The starting design is a 63-residue minibinder against an AP2 domain-containing protein from Pseudomonadota. Its first helix lies along the target's strands and loops, its third meets an adjoining loop, and its short fourth helix rests against the target's helices. The structures and binding outcomes described here are all computer predictions, not measurements.

Target: MHLTRNETEKCVMARIVRQKKLHQKNFTLKQFGTWAKAETAARKWVKVTLAELPPPIGMKNRMTSRNTSGVVGVRLVHAVRRREDKEYPDWRWIAFWPGCPNSGGIGWSVNKYGDEHAFVLACLARKLESVDRDAIDAEFETFKTTRDYKRLLKLKQITPA

Starting design: QSPKEREFQEYWRFYLRGFRQTYAAEHGPEALSSPAFRREVRQAYDDYYEEFQADPFNRFLQQ

Backbone model:
């Protein structure tokens, strides 16, 4: 559990241990006014911090972001890429819809496509309800020239760290 | 249960799968049974339902 209410110090304590390092921050009643507001701020800090930290050592599953994207069925997922014994962040935009053939959805790497491009590809996959990457790429080339491209980007609520 | 509610539950299951995986990776798999996790899931559910109801993307792209 990352959050602890400290009644004596009048704060919510947020603690994350990652790769043997402690990351900690306190959210006081003096700063936030109520326990509820302090807890909300602490949860937000934990969410952002987990998304930015490297994954736990020895974890088989990649870290995923819980952030809402602004588009239902489209998620930003945090992964770690290993190359030459170094770990690099590798974010993916993933789309899902009811009836999707892939239980994990279909996704695009931010490292490969860029954040906005990958986000739009995922959104188009959801619109087309398609796992056909060539069809989605073709749709992107038309869609990027439309006013709807800019409207879609205005809905985007999160970016990789 | 209405068709719109069924649709939301499919999106929710997909979102929740990722959320559970992230939470277990951070806190250990036993933490998925904790009261703290249950509170976070309820808050996430309410937030996601609001996003689903307000989703201009879904309305927009169905035109």
């Amino acid at each position: 559990m990352h959050l602890t209410r400290n009644e004596t110090e009048k704060c919510v304590m947020a603690r994350i241990v990652r790769q043997k390092k402690l990351h900690q921050k306190n959210f006081t009643l003096k700063q936030f006014g109520t326990w509820a507001k302090a807890e909300t701020a602490a949860r937000k800090w934990v969410k952002v911090t987990l998304a930015e930290l490297p994954p736990p050592i020895g974890m088989k599953n990649r870290m995923t972001s819980r952030n809402t994207s602004g588009v239902v069925g489209v998620r930003l997922v945090h992964a770690v890429r290993r190359r030459e014994d170094k770990e690099y962040p590798d974010w993916r935009w993933i789309a899902f819809w009811p009836g999707c053939p892939n239980s994990g959805g279909i996704g695009w790497s931010v490292n490969k496509y860029g954040d906005e491009h990958a986000f739009v590809l995922a959104c188009l996959a959801r619109k087309l309800e398609s796992v056909d990457r060539d069809a989605i790429d073709a749709e992107f080339e038309t869609f990027k020239t439309t006013r709807d491209y800019k409207r879609l980007l205005k809905l985007k609520q999160i970016t990789p760290a | 249960q209405s068709p719109k509610e069924r649709e939301f539950q499919e999106y929710w299951r997909f979102y929740l799968r990722g959320f559970r995986q992230t939470y277990a990776a951070e806190h250990g798999p036993e933490a998925l049974s904790s009261p703290a996790f249950r509170r976070e899931v309820r808050q996430a559910y309410d937030d996601y339902y609001e996003e689903f109801q307000a989703d201009p993307f879904n309305r927009f792209l169905q035109q």

Each candidate is made from, and compared with, the best design so far, called the parent. The first carries P56A, replacing a proline at the start of helix 4 that rests on target Leu155. The variant is predicted to bind far better and becomes the parent. Ala56 only grazes target Gly70 and Leu155, but binder Phe57 gains target Lys127 and binder Phe60 gains Leu155. Removing the rigid ring may let these aromatics settle.

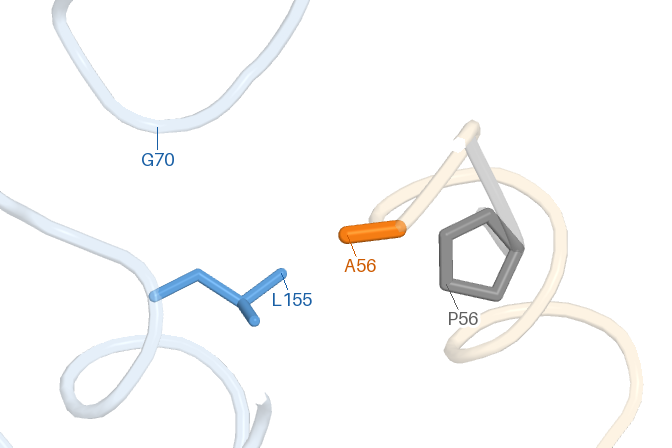
P56A near target Gly70 and Leu155, with the old side chain gray, the new one orange and target residues blue. These views use one predicted model apiece and draw its polar contacts as dashes; only those that persist from model to model count as bonds in the text.

A25V changes a helix 1 alanine that just reaches target His78. With it, predicted binding is tighter, and the mutation is kept. Val25 covers target His78, Ala79 and Val80, probably burying more of this strand, and binder Thr22 and Glu26 gain hydrogen bonds to His78. Binder Asn58 loses its hydrogen bond to target Arg126.

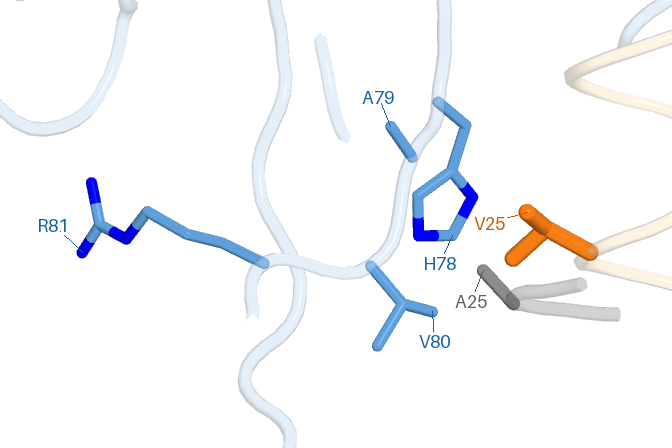
A25V beside target His78, Ala79 and Val80.

F14G removes a helix 1 ring that lies against target Gly73, Arg75, Ile94, Ala95 and Phe96. Against the parent, it loses heavily on predicted affinity. Only the backbone hydrogen bond to Arg75 remains, and binder Phe57 loses several partners. Lost packing and glycine's weak helix preference are plausible causes.

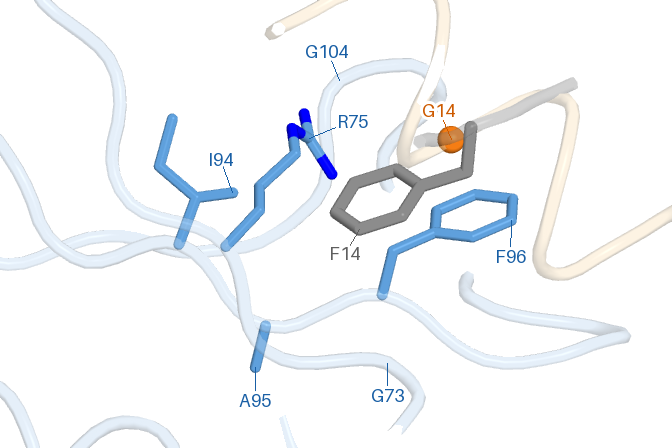
F14G with target Arg75, Ile94 and Phe96.

F57P replaces the helix 4 ring nestled among target Val71, Cys123, Arg126, Lys127 and Leu152. Computed binding is much weaker than the parent's. Pro57 reaches only target Gly70, and binder Phe60 shifts toward the vacated site. Proline seems unable to fill this pocket and may also distort the helix.

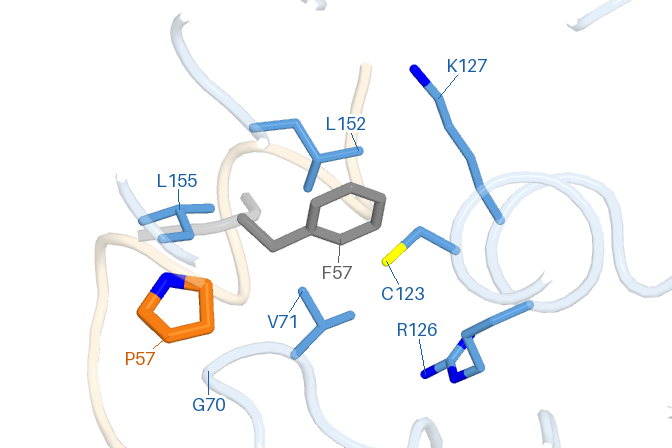
F57P among target Val71, Cys123, Arg126 and Leu152.

Q63I changes the binder's C-terminal residue, which brushes target Arg151. The binder bearing it is predicted to engage the target far less tightly. Ile63 makes no lasting contact. A polar end may suit the nearby arginine, but the contacts do not explain so large a drop.

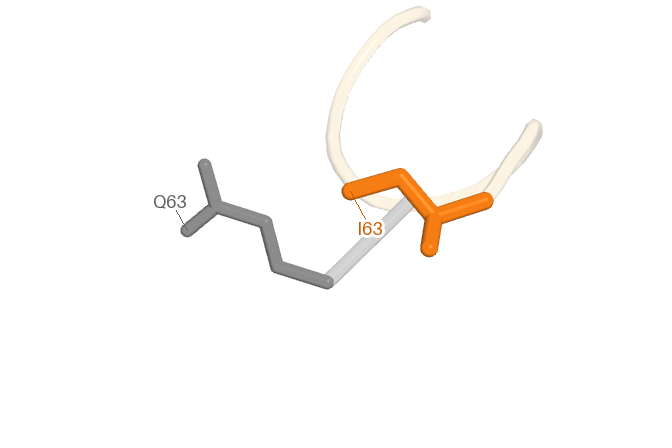
Q63I, with no target residue near enough to draw.

F14G/N58E again removes the ring from the target's Ile94 and Phe96 patch, and also changes Asn58, now only marginally in contact with target Arg126. This variant is predicted to bind better, and both mutations pass into the parent. Glu58 forms a salt bridge with Arg126, while Gly14 keeps its backbone hydrogen bond. Since F14G alone does badly, N58E accounts for the recovery, probably through charge pairing that helps hold helix 4. Nothing here shows that the glycine itself helps.

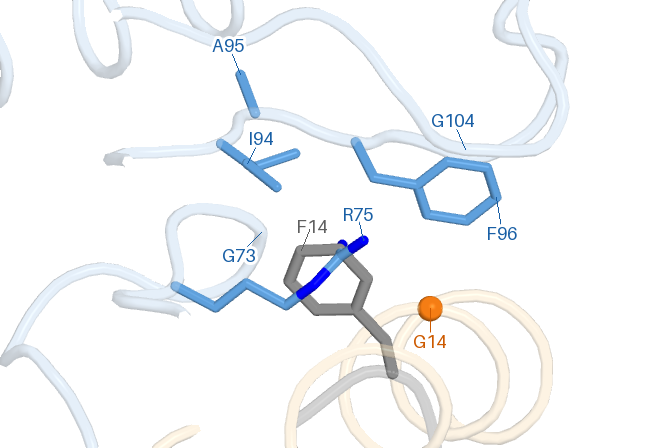
F14G, from the F14G/N58E candidate, with target Arg75, Ile94 and Phe96.

E26D shortens a glutamate that touches target His78 and hydrogen-bonds to it. With this mutation, modelled binding is about as tight, and the parent stays. Asp26 keeps the hydrogen bond without the packing, suggesting that either acid serves.

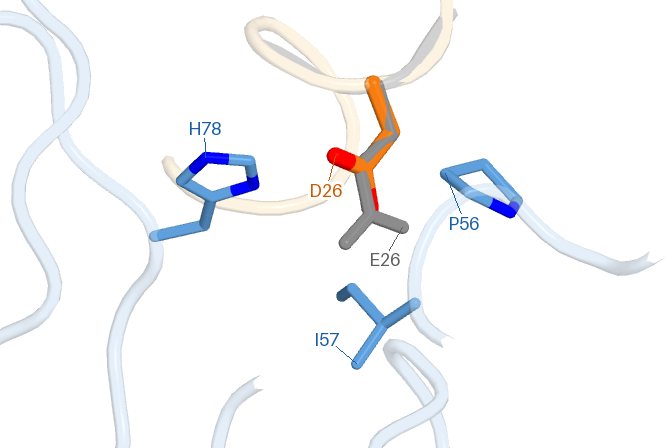
E26D beside target His78.

D46Y alters a helix 3 aspartate with no persistent target partner. It roughly ties with the parent on predicted affinity and is not adopted. Tyr46 skims target Val17, Lys20 and Leu22, apparently too lightly to matter.

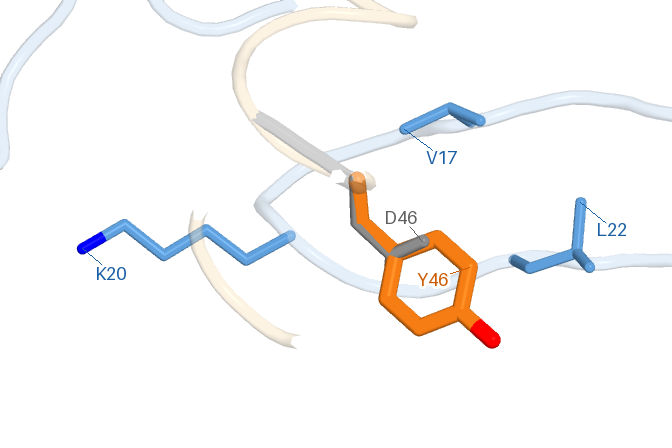
D46Y near target Val17, Lys20 and Leu22.

R42W changes another helix 3 residue without a regular target contact. The variant is expected to bind much less strongly. Trp42 finds no partner either, yet the pose moves, separating binder Phe19 from target Arg66 and binder Tyr48 from target Thr68. The effect may be indirect, through the binder's own structure.

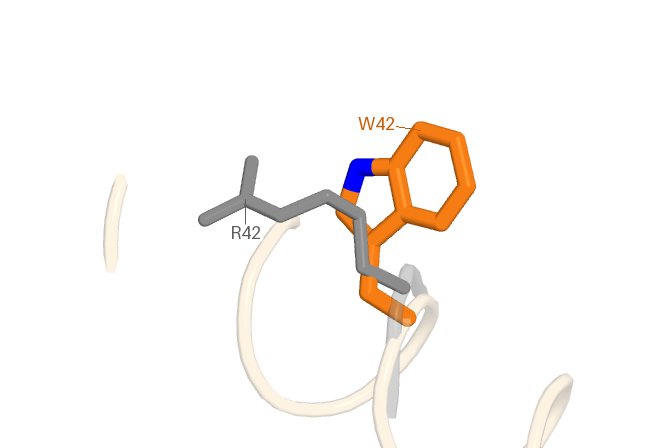
R42W, with no target residue within drawing range.

E51S/L61V changes two residues. Glu51 lies against target Thr68, Gly70 and Val72, hydrogen-bonding to Thr68 and the Gly70 backbone, while Leu61 touches target Lys127. This binder engages the target far less tightly in the prediction. Ser51 retains only Thr68, whereas Val61 still meets Lys127. Serine's shorter reach is the likelier cause, though neither mutation is tested alone.

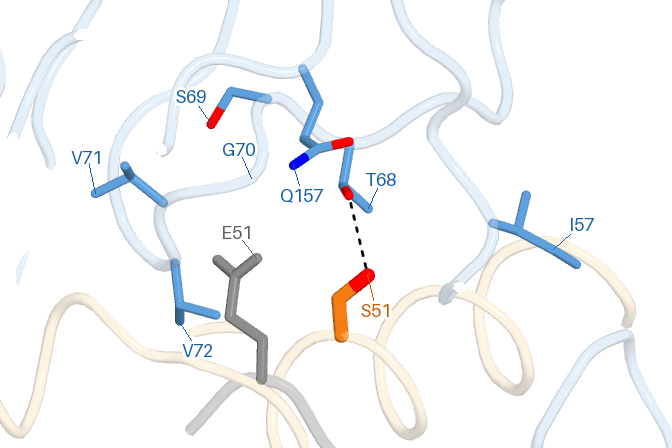
E51S, from E51S/L61V, beside target Thr68, Gly70 and Val72.

Y48H replaces a tyrosine that rests on target Thr68 and hydrogen-bonds to the backbone of target Gly73. The variant is predicted to bind far worse. No reliable pose emerges, so new contacts cannot be read. Histidine is probably too short to reproduce the hydroxyl's bond.

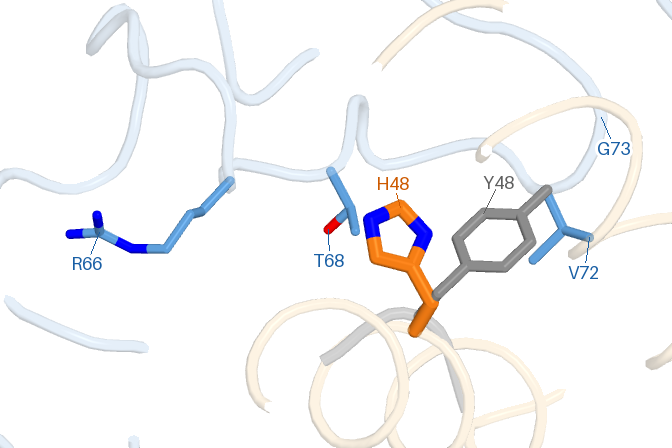
Y48H laid onto the parent's pose, with target Thr68 and Gly73.

Y11L replaces a helix 1 tyrosine surrounded by target Val72, Gly73, Trp97, Pro98 and Arg126, with a hydrogen bond to that arginine. With leucine, computed binding weakens sharply, and the binder's placement is uncertain. The site likely needs the broad ring, its polar tip, or both.

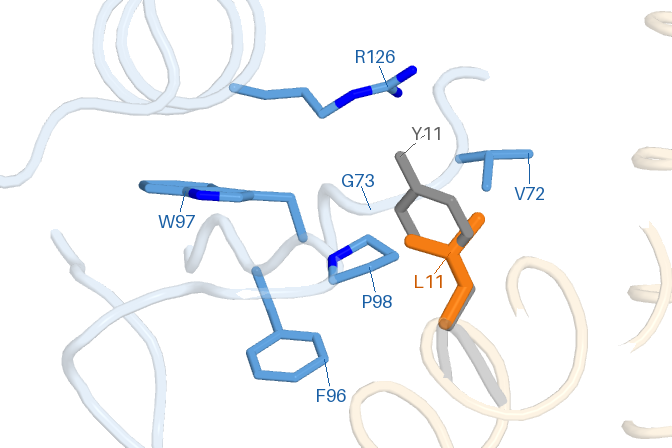
Y11L laid onto the parent's pose, among target Val72, Trp97, Pro98 and Arg126.

E10D/Y49H shortens a glutamate lying on target Pro98 and swaps a tyrosine with no stable target contact. The pair loses by a wide margin on predicted affinity. Asp10 still touches Pro98 and His49 gains no partner, but the pose shifts. These contacts do not explain the loss or assign it to either mutation.

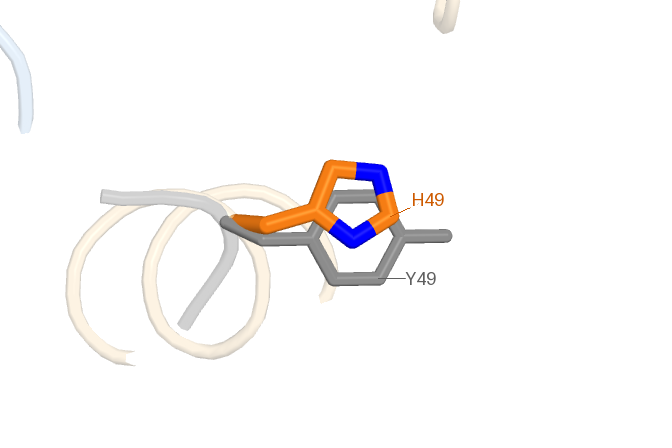
Y49H, from E10D/Y49H, with no target residue close enough to show.

G14L adds a side chain where the parent offers only a backbone hydrogen bond to target Arg75. Predicted binding is about as strong, so Gly14 stays. Leu14 meets target Phe96 and Trp97, but the backbone bond goes, as does binder Tyr11's packing against target Arg126. Gains and losses may cancel.

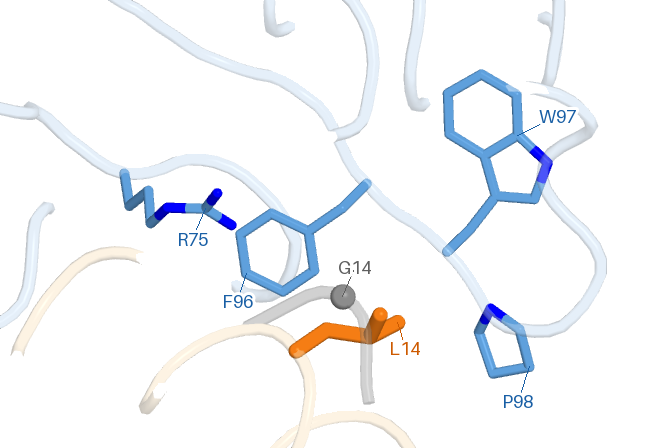
G14L with target Arg75, Phe96 and Trp97.

E7N/Y48H changes a glutamate at the fringe of target Pro98 along with the tyrosine bonded to target Gly73. This binder is modelled as engaging the target much less tightly, with no dependable pose. Y48H does the same alone, so little can be learned about Asn7.

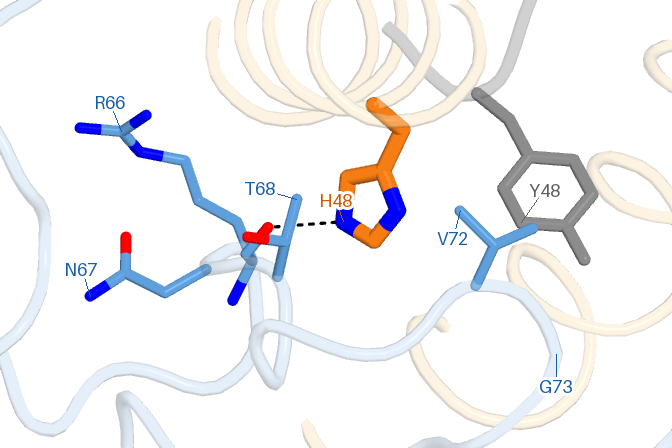
Y48H, from E7N/Y48H, near target Thr68 and Gly73.

Y15H/E40L replaces a tyrosine lying against target Thr68 and Arg75, and a glutamate salt-bridged to target Arg66. The variant is predicted to bind far worse and cannot be placed with confidence. Histidine offers a smaller ring and leucine cannot pair with a charge, so either or both could be responsible.

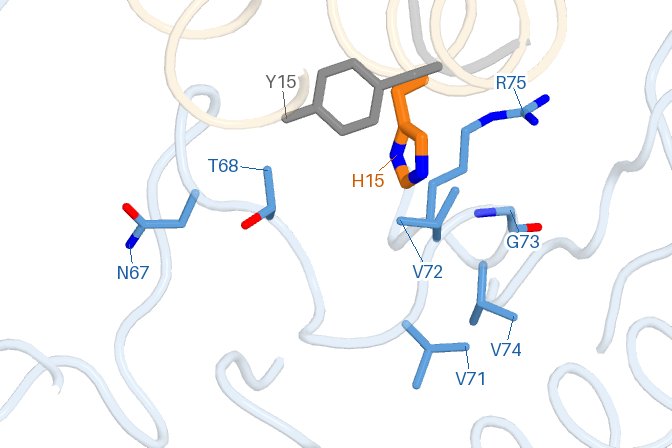
Y15H, from Y15H/E40L, laid onto the parent's pose near target Thr68 and Arg75.

F57W enlarges the ring held among target Val71, Cys123, Arg126, Lys127 and Leu152. With tryptophan, predicted binding falls steeply. The pose shifts, Trp57 keeps only Val71 and Arg126, and binder Glu58 loses its salt bridge. Together with the proline result, this suggests a pocket closely sized to phenylalanine.

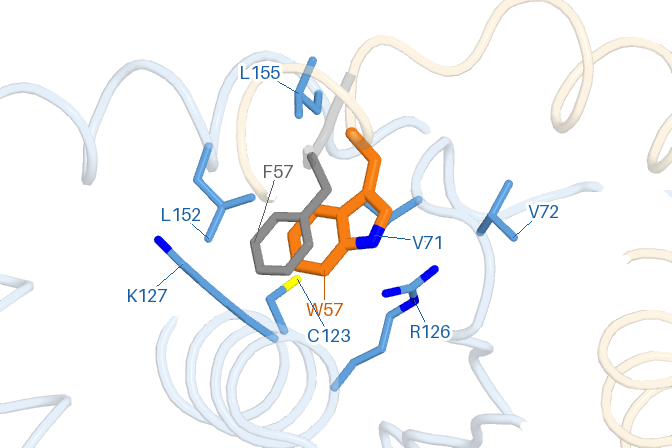
F57W among target Val71, Cys123, Arg126 and Leu152.

A56N/E58D changes the alanine grazing target Gly70 and Leu155, and shortens the glutamate paired with target Arg126. It loses heavily to the parent on computed affinity and yields no trustworthy pose. Asparagine may crowd the site, or aspartate may fall short of the arginine; the two effects cannot be separated.

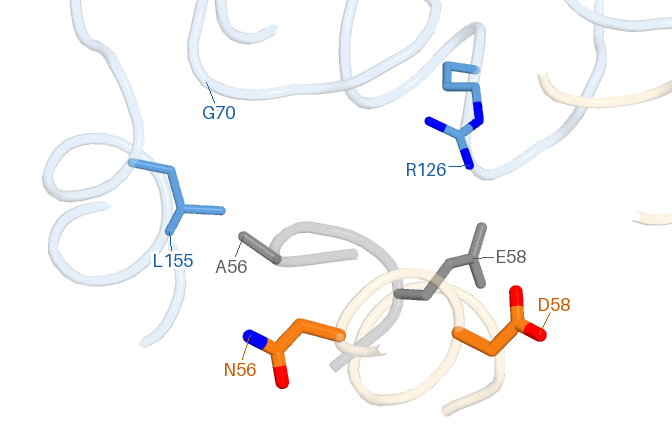
A56N/E58D laid onto the parent's pose, with target Gly70, Arg126 and Leu155.

The best design overall is F14G/A25V/P56A/N58E. It is predicted to bind far better than the starting design, with a confidently modelled interface.

Final design: QSPKEREFQEYWRGYLRGFRQTYAVEHGPEALSSPAFRREVRQAYDDYYEEFQADAFERFLQQ

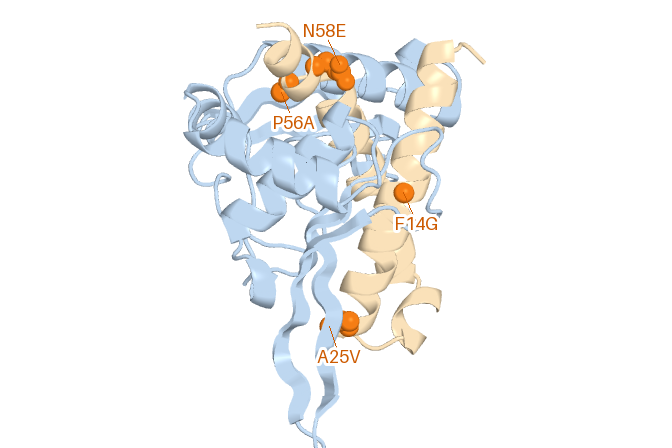
The final complex, with the target pale blue, the binder pale orange and side chains that differ from the start as orange spheres.

For this target, the predictions favor an aromatic core on the binder: Phe57 in the pocket by target Cys123 and Leu152, Tyr11 between target Pro98 and Arg126, and Tyr48 reaching the target's Gly73 backbone. Around that core they favor a small alanine at binder position 56, a valine at 25 to cover the target's His78 to Val80 strand, and a glutamate at 58 to pair with target Arg126. Binder Tyr15, Glu40 and Glu51 are worth retaining for the target's Arg66 to Arg75 stretch, although they are changed only in double mutants.

Binder position 26 accepts either acid, position 46 tolerates tyrosine, and position 14 accepts glycine or leucine when Glu58 is present. The predictions argue against resizing the core aromatics, removing Phe14 without Glu58, or placing tryptophan at 42 or isoleucine at 63, since even residues with little or no target contact can be costly to change.